Client: A phenylalanine sits on a strand at the binding site of my target, a plasmid stabilization protein from the Parcubacteria group.

The target reads: MRIFFDNKFIKDFKKLPRETHEDTDRLLALVKEDPFHSLLHTKKLGGPLAGLYSFRVKEYRVLFRIEKPDTVFLIEIGNRKDIYKK

My starting nanobody reads: EVQLVESGGGLVQAGGFLRLSCELRGSTLDGYAMAWFRQAPGKEREFVAGMGTYELSAEFVKGRFTISRDNAKSTVYLQMSSLKPEDTAIYFCARRESGGLSIFDEDYDYWGRGTQVTVSS

The predicted pose of the binder on its target:
């Protein structure tokens, strides 16, 4: 998998604690292997977020989309209680 | 002593291409994340693309820039195509003392002096 990030993702990510940055880096290595790796706890999203997925980073969630054949696009990151509000 | 030496920059017309090289001296590439950053005048240095345990690229280079490496030559490349005037910047190569990537320049331990890329319209 190739991984790209959106400007929204990077803006939000910079605001998060440094330990979250290191946790996210480790999980992105798993996303490269398989965005559905069991340790990611990837969810397929519905409703206004249909076509997107999320994976967990402690209390945070990373929203992403998959572009076939081999691309993951990181859209945003935020607290689980806020990230799904659209 | 670990040194990073960038080359391949220059003046190019919009739509053109360049290949940037970053030679790592005094070490091998193995086990380290390598990244390209860029800085336009008056702007913060920003992550362009990197490779370590995975590859990561900014959205603004998708389909235009490709990062690669040659371990035998201890060299990392940035192949740039479809260049635009907004790509004008100094391009820096950086090495992190781990295989994990970071988008933050402060996480990288060794830096080259940079190579200027200027794209005219």
């Amino acid at each position: 998998m190739r991984i790209f990030f959106d400007n929204k993702f990077i803006k939000d990510f910079k605001k998060l604690p440094r330990e979250t940055h290191e946790d996210t880096d480790r999980l992105l290595a798993l996303v490269k292997e398989d965005p559905f790796h069991s340790l990611l706890h990837t969810k397929k999203l519905g409703g206004p977020l249909a076509g997107l997925y999320s994976f967990r980073v402690k209390e945070y969630r990373v929203l992403f989309r998959i572009e076939k054949p081999d691309t993951v696009f990181l859209i945003e990151i935020g607290n689980r209680k806020d990230i799904y509000k659209k | 002593e670990v040194q990073l030496v960038e080359s391949g920059g220059g003046l190019v017309q919009a739509g053109g291409f360049l290949r940037l090289s970053c030679e790592l001296r005094g070490s091998t590439l193995d086990g380290y994340a390598m990244a390209w950053f860029r800085q336009a005048p008056g702007k913060e240095r920003e992550f362009v693309a990197g490779m370590g345990t995975y590859e990561l690229s900014a959205e603004f280079v998708k389909g235009r820039f490709t990062i690669s490496r040659d371990n035998a030559k201890s060299t990392v490349y940035l192949q740039m195509s479809s260049l635009k005037p907004e790509d004008t910047a100094i391009y820096f190569c950086a090495r992190r003392e781990s295989g994990g990537l970071s988008i933050f320049d402060e996480d990288y331990d060794y830096w080259g002096r940079g190579t200027q890329v200027t794209v005219s319209s």

Consultant: That is target F5, numbering sequentially along each chain, without an antibody scheme. Every structure and binding outcome here is a computed prediction, not a measurement. In the binder's CDR2, S57 and E59 hydrogen-bond backbone to backbone with that strand. In CDR3, I103 and F104 lie against the target's helices.

Client: Binder Y54, in CDR2, hydrogen-bonds to target D25 and rests against L28, A29 and K32. True or false: Y54I binds less tightly than the starting design.

Consultant: True, it is predicted to bind less tightly. No reliable pose emerges. Isoleucine lacks the hydroxyl and the broad ring, and either may be missed. The start remains the incumbent.

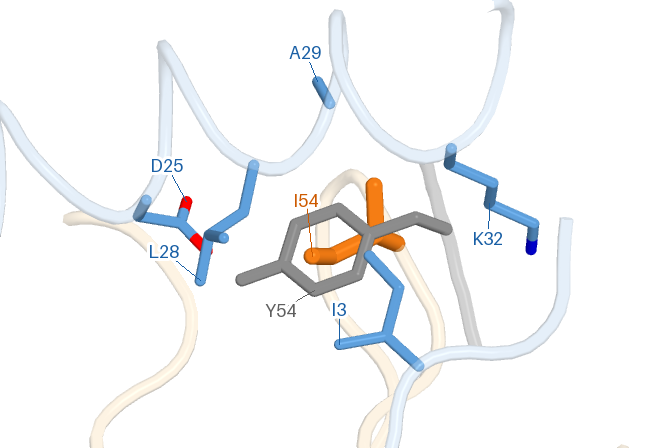
Y54I beside target I3, D25, L28, A29 and K32, with the old side chain gray, the new one orange and target residues blue. Only one of the repeated predictions is pictured each time, with dashes for its possible hydrogen bonds; the text goes by what most predictions agree on, which may be fewer bonds.

Client: Next door, binder E55 grazes target I3. Which binds more strongly, E55R or the incumbent?

Consultant: The incumbent, by a wide predicted margin. The variant cannot be placed with confidence. Perhaps a positive charge is unwelcome near target K32.

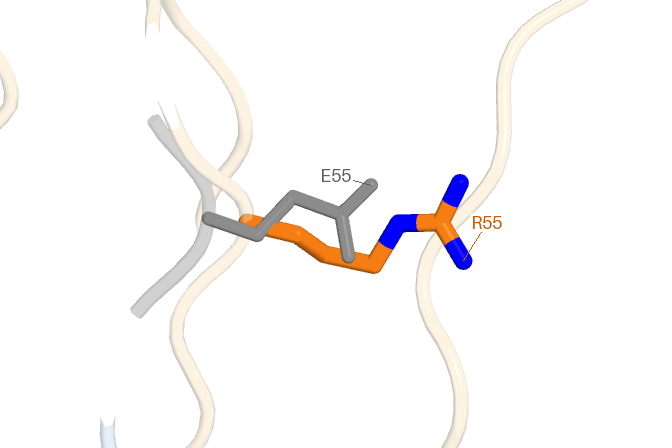
E55R laid onto the earlier pose, with no target residue close enough to draw.

Client: Binder G100, in CDR3, just brushes target D25. Should G100D go into affinity maturation?

Consultant: No, it seems to undermine modelled binding. The pose is uncertain, but a side chain may crowd the loop, and an acidic one could repel D25.

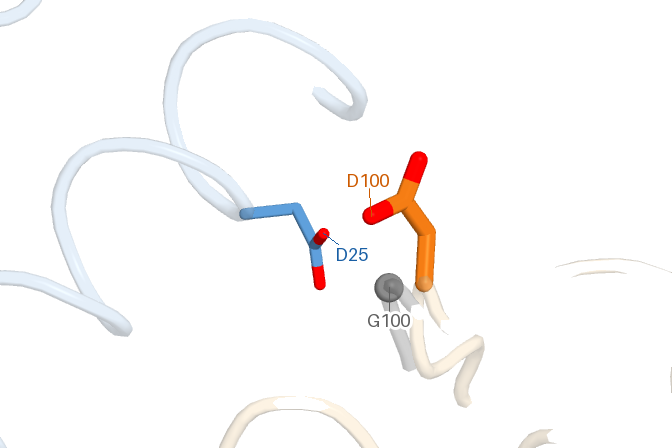
G100D with target D25.

Client: Binder F104 leans on target K14 and H21. What would you anticipate from F104H?

Consultant: A decline in predicted binding, with no dependable pose. The smaller, more polar histidine probably covers this helical patch less well.

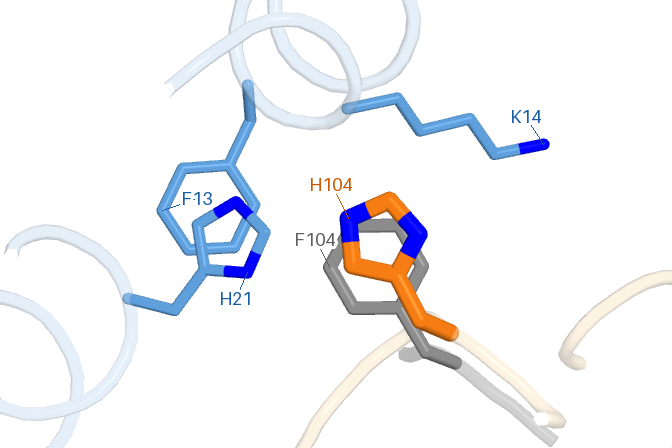
F104H with target F13, K14 and H21.

Client: Binder A58, in CDR2, touches target F5. Does A58M sacrifice binding strength?

Consultant: No, predicted strength improves, making this the incumbent. Methionine keeps F5 and reaches target I10, plausibly burying more nonpolar surface. Binder K62, I103 and F104 gain contacts with target F73, K14 and R18 respectively, while framework F47 leaves F5.

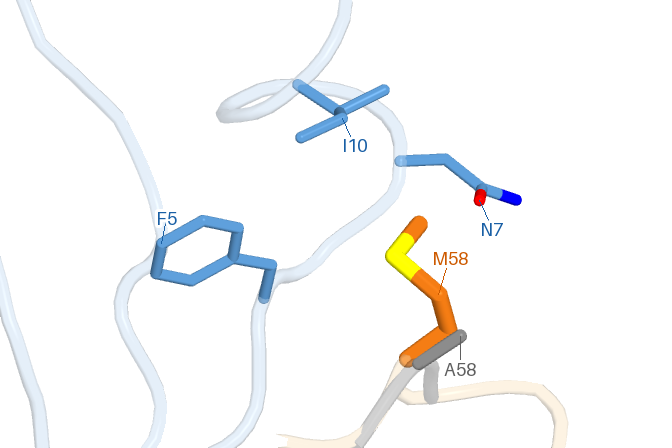
A58M with target F5, N7 and I10.

Client: Binder G52, in CDR2, has no lasting target contact. True or false: G52R binds less tightly than the incumbent.

Consultant: False; it is predicted to bind more tightly, and is kept. Arginine makes no lasting contact either, but binder E55 now forms a salt bridge with target K32, so the benefit may be indirect.

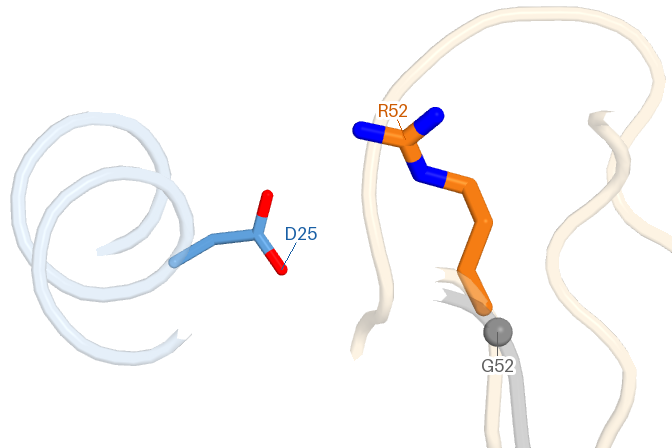
G52R with target D25.

Client: Binder L56, in CDR2, nestles against target I3 and F5. How does L56D rank against the incumbent?

Consultant: The incumbent is predicted to bind far more strongly. The variant finds no convincing pose, probably because burying a charge against hydrophobic side chains is costly.

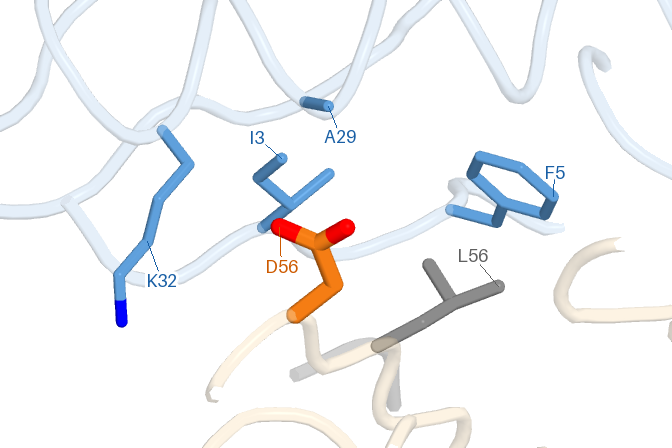
L56D laid onto the earlier pose, with target I3, F5, A29 and K32.

Client: Binder G100 still skims target D25. Should G100Q go into affinity maturation?

Consultant: No, it seems to undermine computed binding severely, and the pose is unresolved. Glutamine is neutral, so repulsion cannot explain both swaps here. Glycine's small size or backbone freedom is the likelier need.

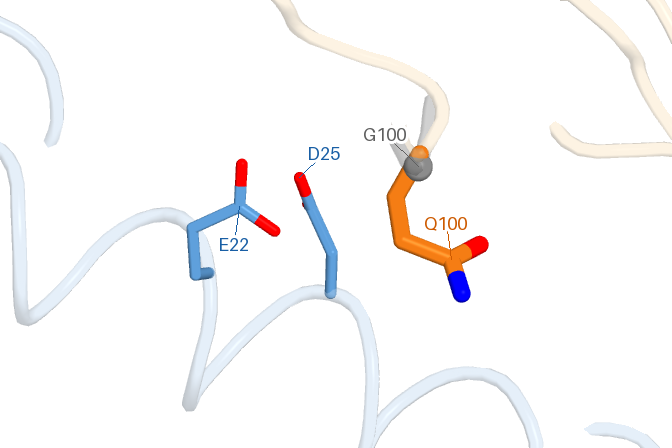
G100Q with target E22 and D25.

Client: Binder E55 now pairs with target K32. What would you anticipate from E55T?

Consultant: A decline in predicted binding. Threonine only grazes target R2 and I3, and losing the salt bridge may be the cost in this design.

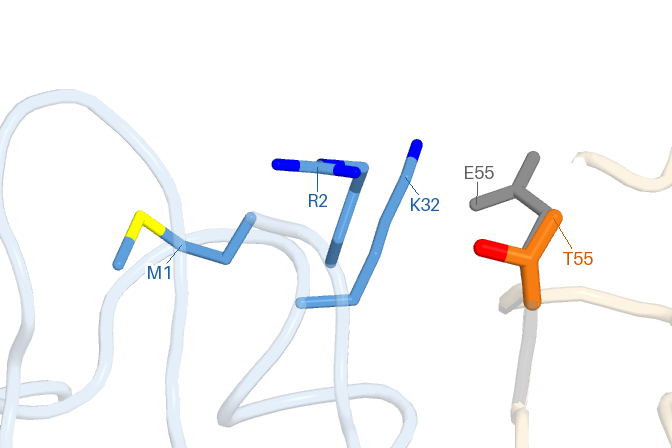
E55T with target M1, R2 and K32.

Client: Binder M58 currently rests on target I10. Does M58G sacrifice strength?

Consultant: No, modelled strength improves, and glycine carries forward. It scarcely meets target F4 and F5. Binder F47 regains F5, I103 trades F5 for target H21, and K62 loses its packing against target F4 and F73. These mixed changes do not explain the gain.

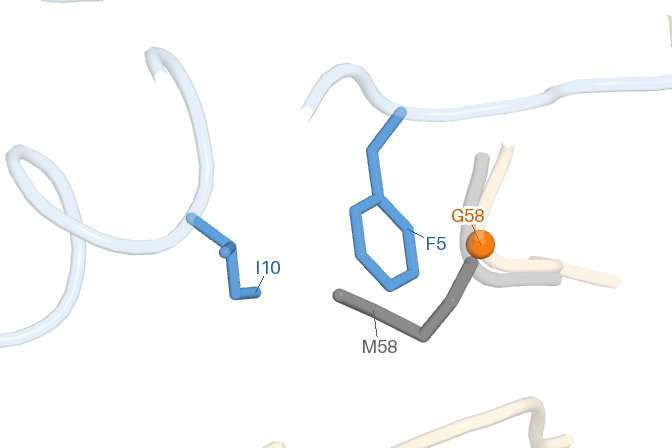
M58G with target F5 and I10.

Client: Take that glycine, with its faint touch on target F4 and F5. True or false: G58P binds less tightly than the incumbent.

Consultant: False; predicted binding is tighter, so proline takes over. It sits against target F5. Binder I103 returns to F5 and K62 to F4, though CDR3 sheds some helical contacts. Proline may stiffen the segment that pairs with the target strand.

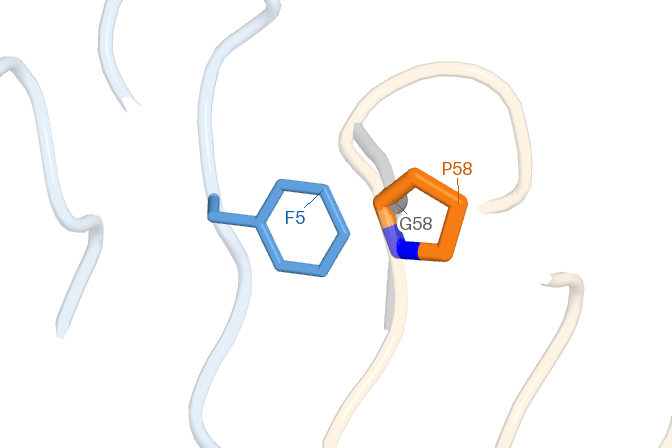
G58P with target F5.

Client: Binder Y54 now spans target I3, L28, A29 and K32, still hydrogen-bonding to D25. Which is stronger, Y54R or the incumbent?

Consultant: The predictions favor the incumbent by far. The variant has no trustworthy pose. Like isoleucine, arginine probably cannot reproduce the ring's fit, and it may also repel K32.

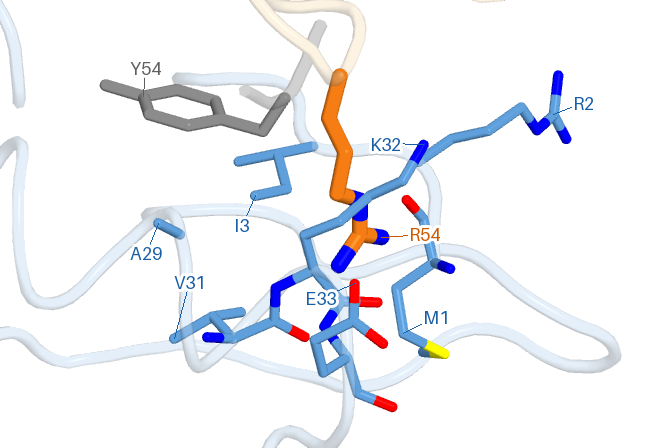
Y54R laid onto the earlier pose, with target residues including I3, A29 and K32.

Client: Binder L101, in CDR3, hydrogen-bonds through its backbone to target D25. Should L101A go into affinity maturation?

Consultant: No, predicted binding suffers greatly. Alanine hardly reaches D25 and the hydrogen bond disappears. Binder R52 picks up a salt bridge with D25, but F104 loses target F13. The leucine side chain may hold the loop in position.

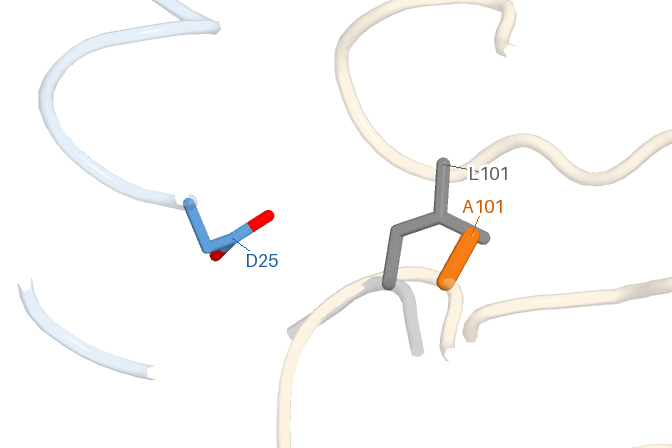
L101A with target D25.

Client: What would you anticipate from L29I+T53L+S57L+I103P? Binder L29, in CDR1, has no lasting contact, and T53, in CDR2, brushes target A29 and K32. Binder S57 pairs with target I3 and F5 and touches F4, while I103 covers target F5, I10 and F13.

Consultant: An improvement in predicted binding, so all four swaps stay. I29 remains off the interface, L53 settles against A29, L57 keeps serine's contacts, and P103 retains I10 and F13. Binder R96 gains a salt bridge and G100 a backbone hydrogen bond, both with target E22, and F104 reaches target I10. Closer packing and a reseated CDR3 may help, but no single swap can be credited.

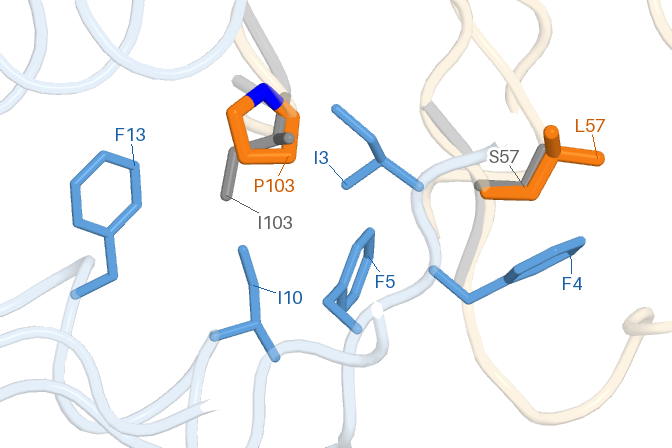
S57L+I103P with target I3, F4, F5, I10 and F13.

Client: Binder E55 still bridges to target K32. Does E55P sacrifice strength?

Consultant: Yes, predicted strength falls. Proline merely brushes target I3, although binder R52 gains target D25 and P103 gains F5. The lost bridge or a constrained backbone could be responsible.

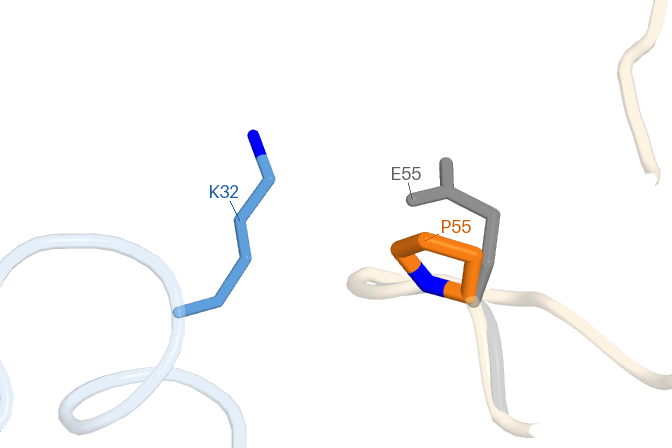
E55P with target K32.

Client: Start again from that E55 bridge to target K32. True or false: E55T binds less tightly than the present incumbent.

Consultant: False; predicted binding is roughly equal, and the incumbent stays. Threonine again only grazes target R2 and I3. The bridge seems dispensable here, perhaps thanks to the newer contacts, which suggests proline's trouble lies in the backbone.

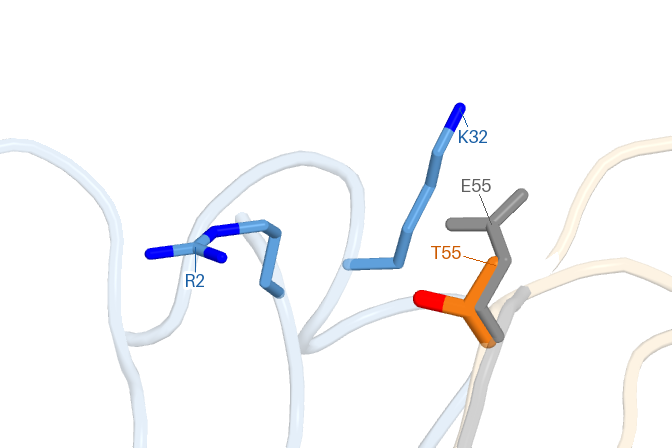
E55T with target R2 and K32.

Client: Which design comes out best?

Consultant: The one carrying L29I+G52R+T53L+S57L+A58P+I103P, which has a confident pose and is predicted to bind far better than the start.

It reads: EVQLVESGGGLVQAGGFLRLSCELRGSTIDGYAMAWFRQAPGKEREFVAGMRLYELLPEFVKGRFTISRDNAKSTVYLQMSSLKPEDTAIYFCARRESGGLSPFDEDYDYWGRGTQVTVSS

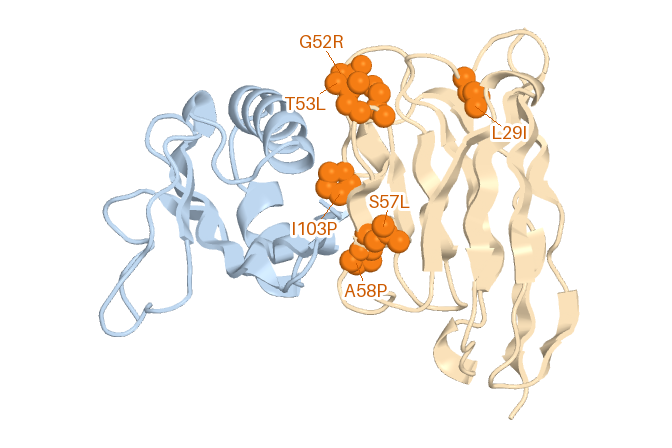
The final complex, with the target pale blue, the binder pale orange and side chains that differ from the start as orange spheres.

Client: What does this target want from a binder?

Consultant: The predictions favor backbone pairing from binder positions 57 and 59 to the target strand, with nonpolar F47, L56 and P58 around target F5. Proline does best of the residues tried at 58, where size alone is no guide. They favor tyrosine at 54 against the helix bearing target D25, and phenylalanine at 104 over target I10, F13, K14 and H21.

They also favor glycine at 100 and leucine at 101, whose backbones bond to target E22 and D25, and arginine at 52, apparently acting indirectly. Binder I29, L53, L57 and P103 are supported only as a group. Glutamate at 55 pairs with target K32, though threonine matches it in the final design.

They disfavor aspartate at 56, arginine or proline at 55, added bulk at 100, trimming 101 to alanine, and the replacements tried for Y54 and F104.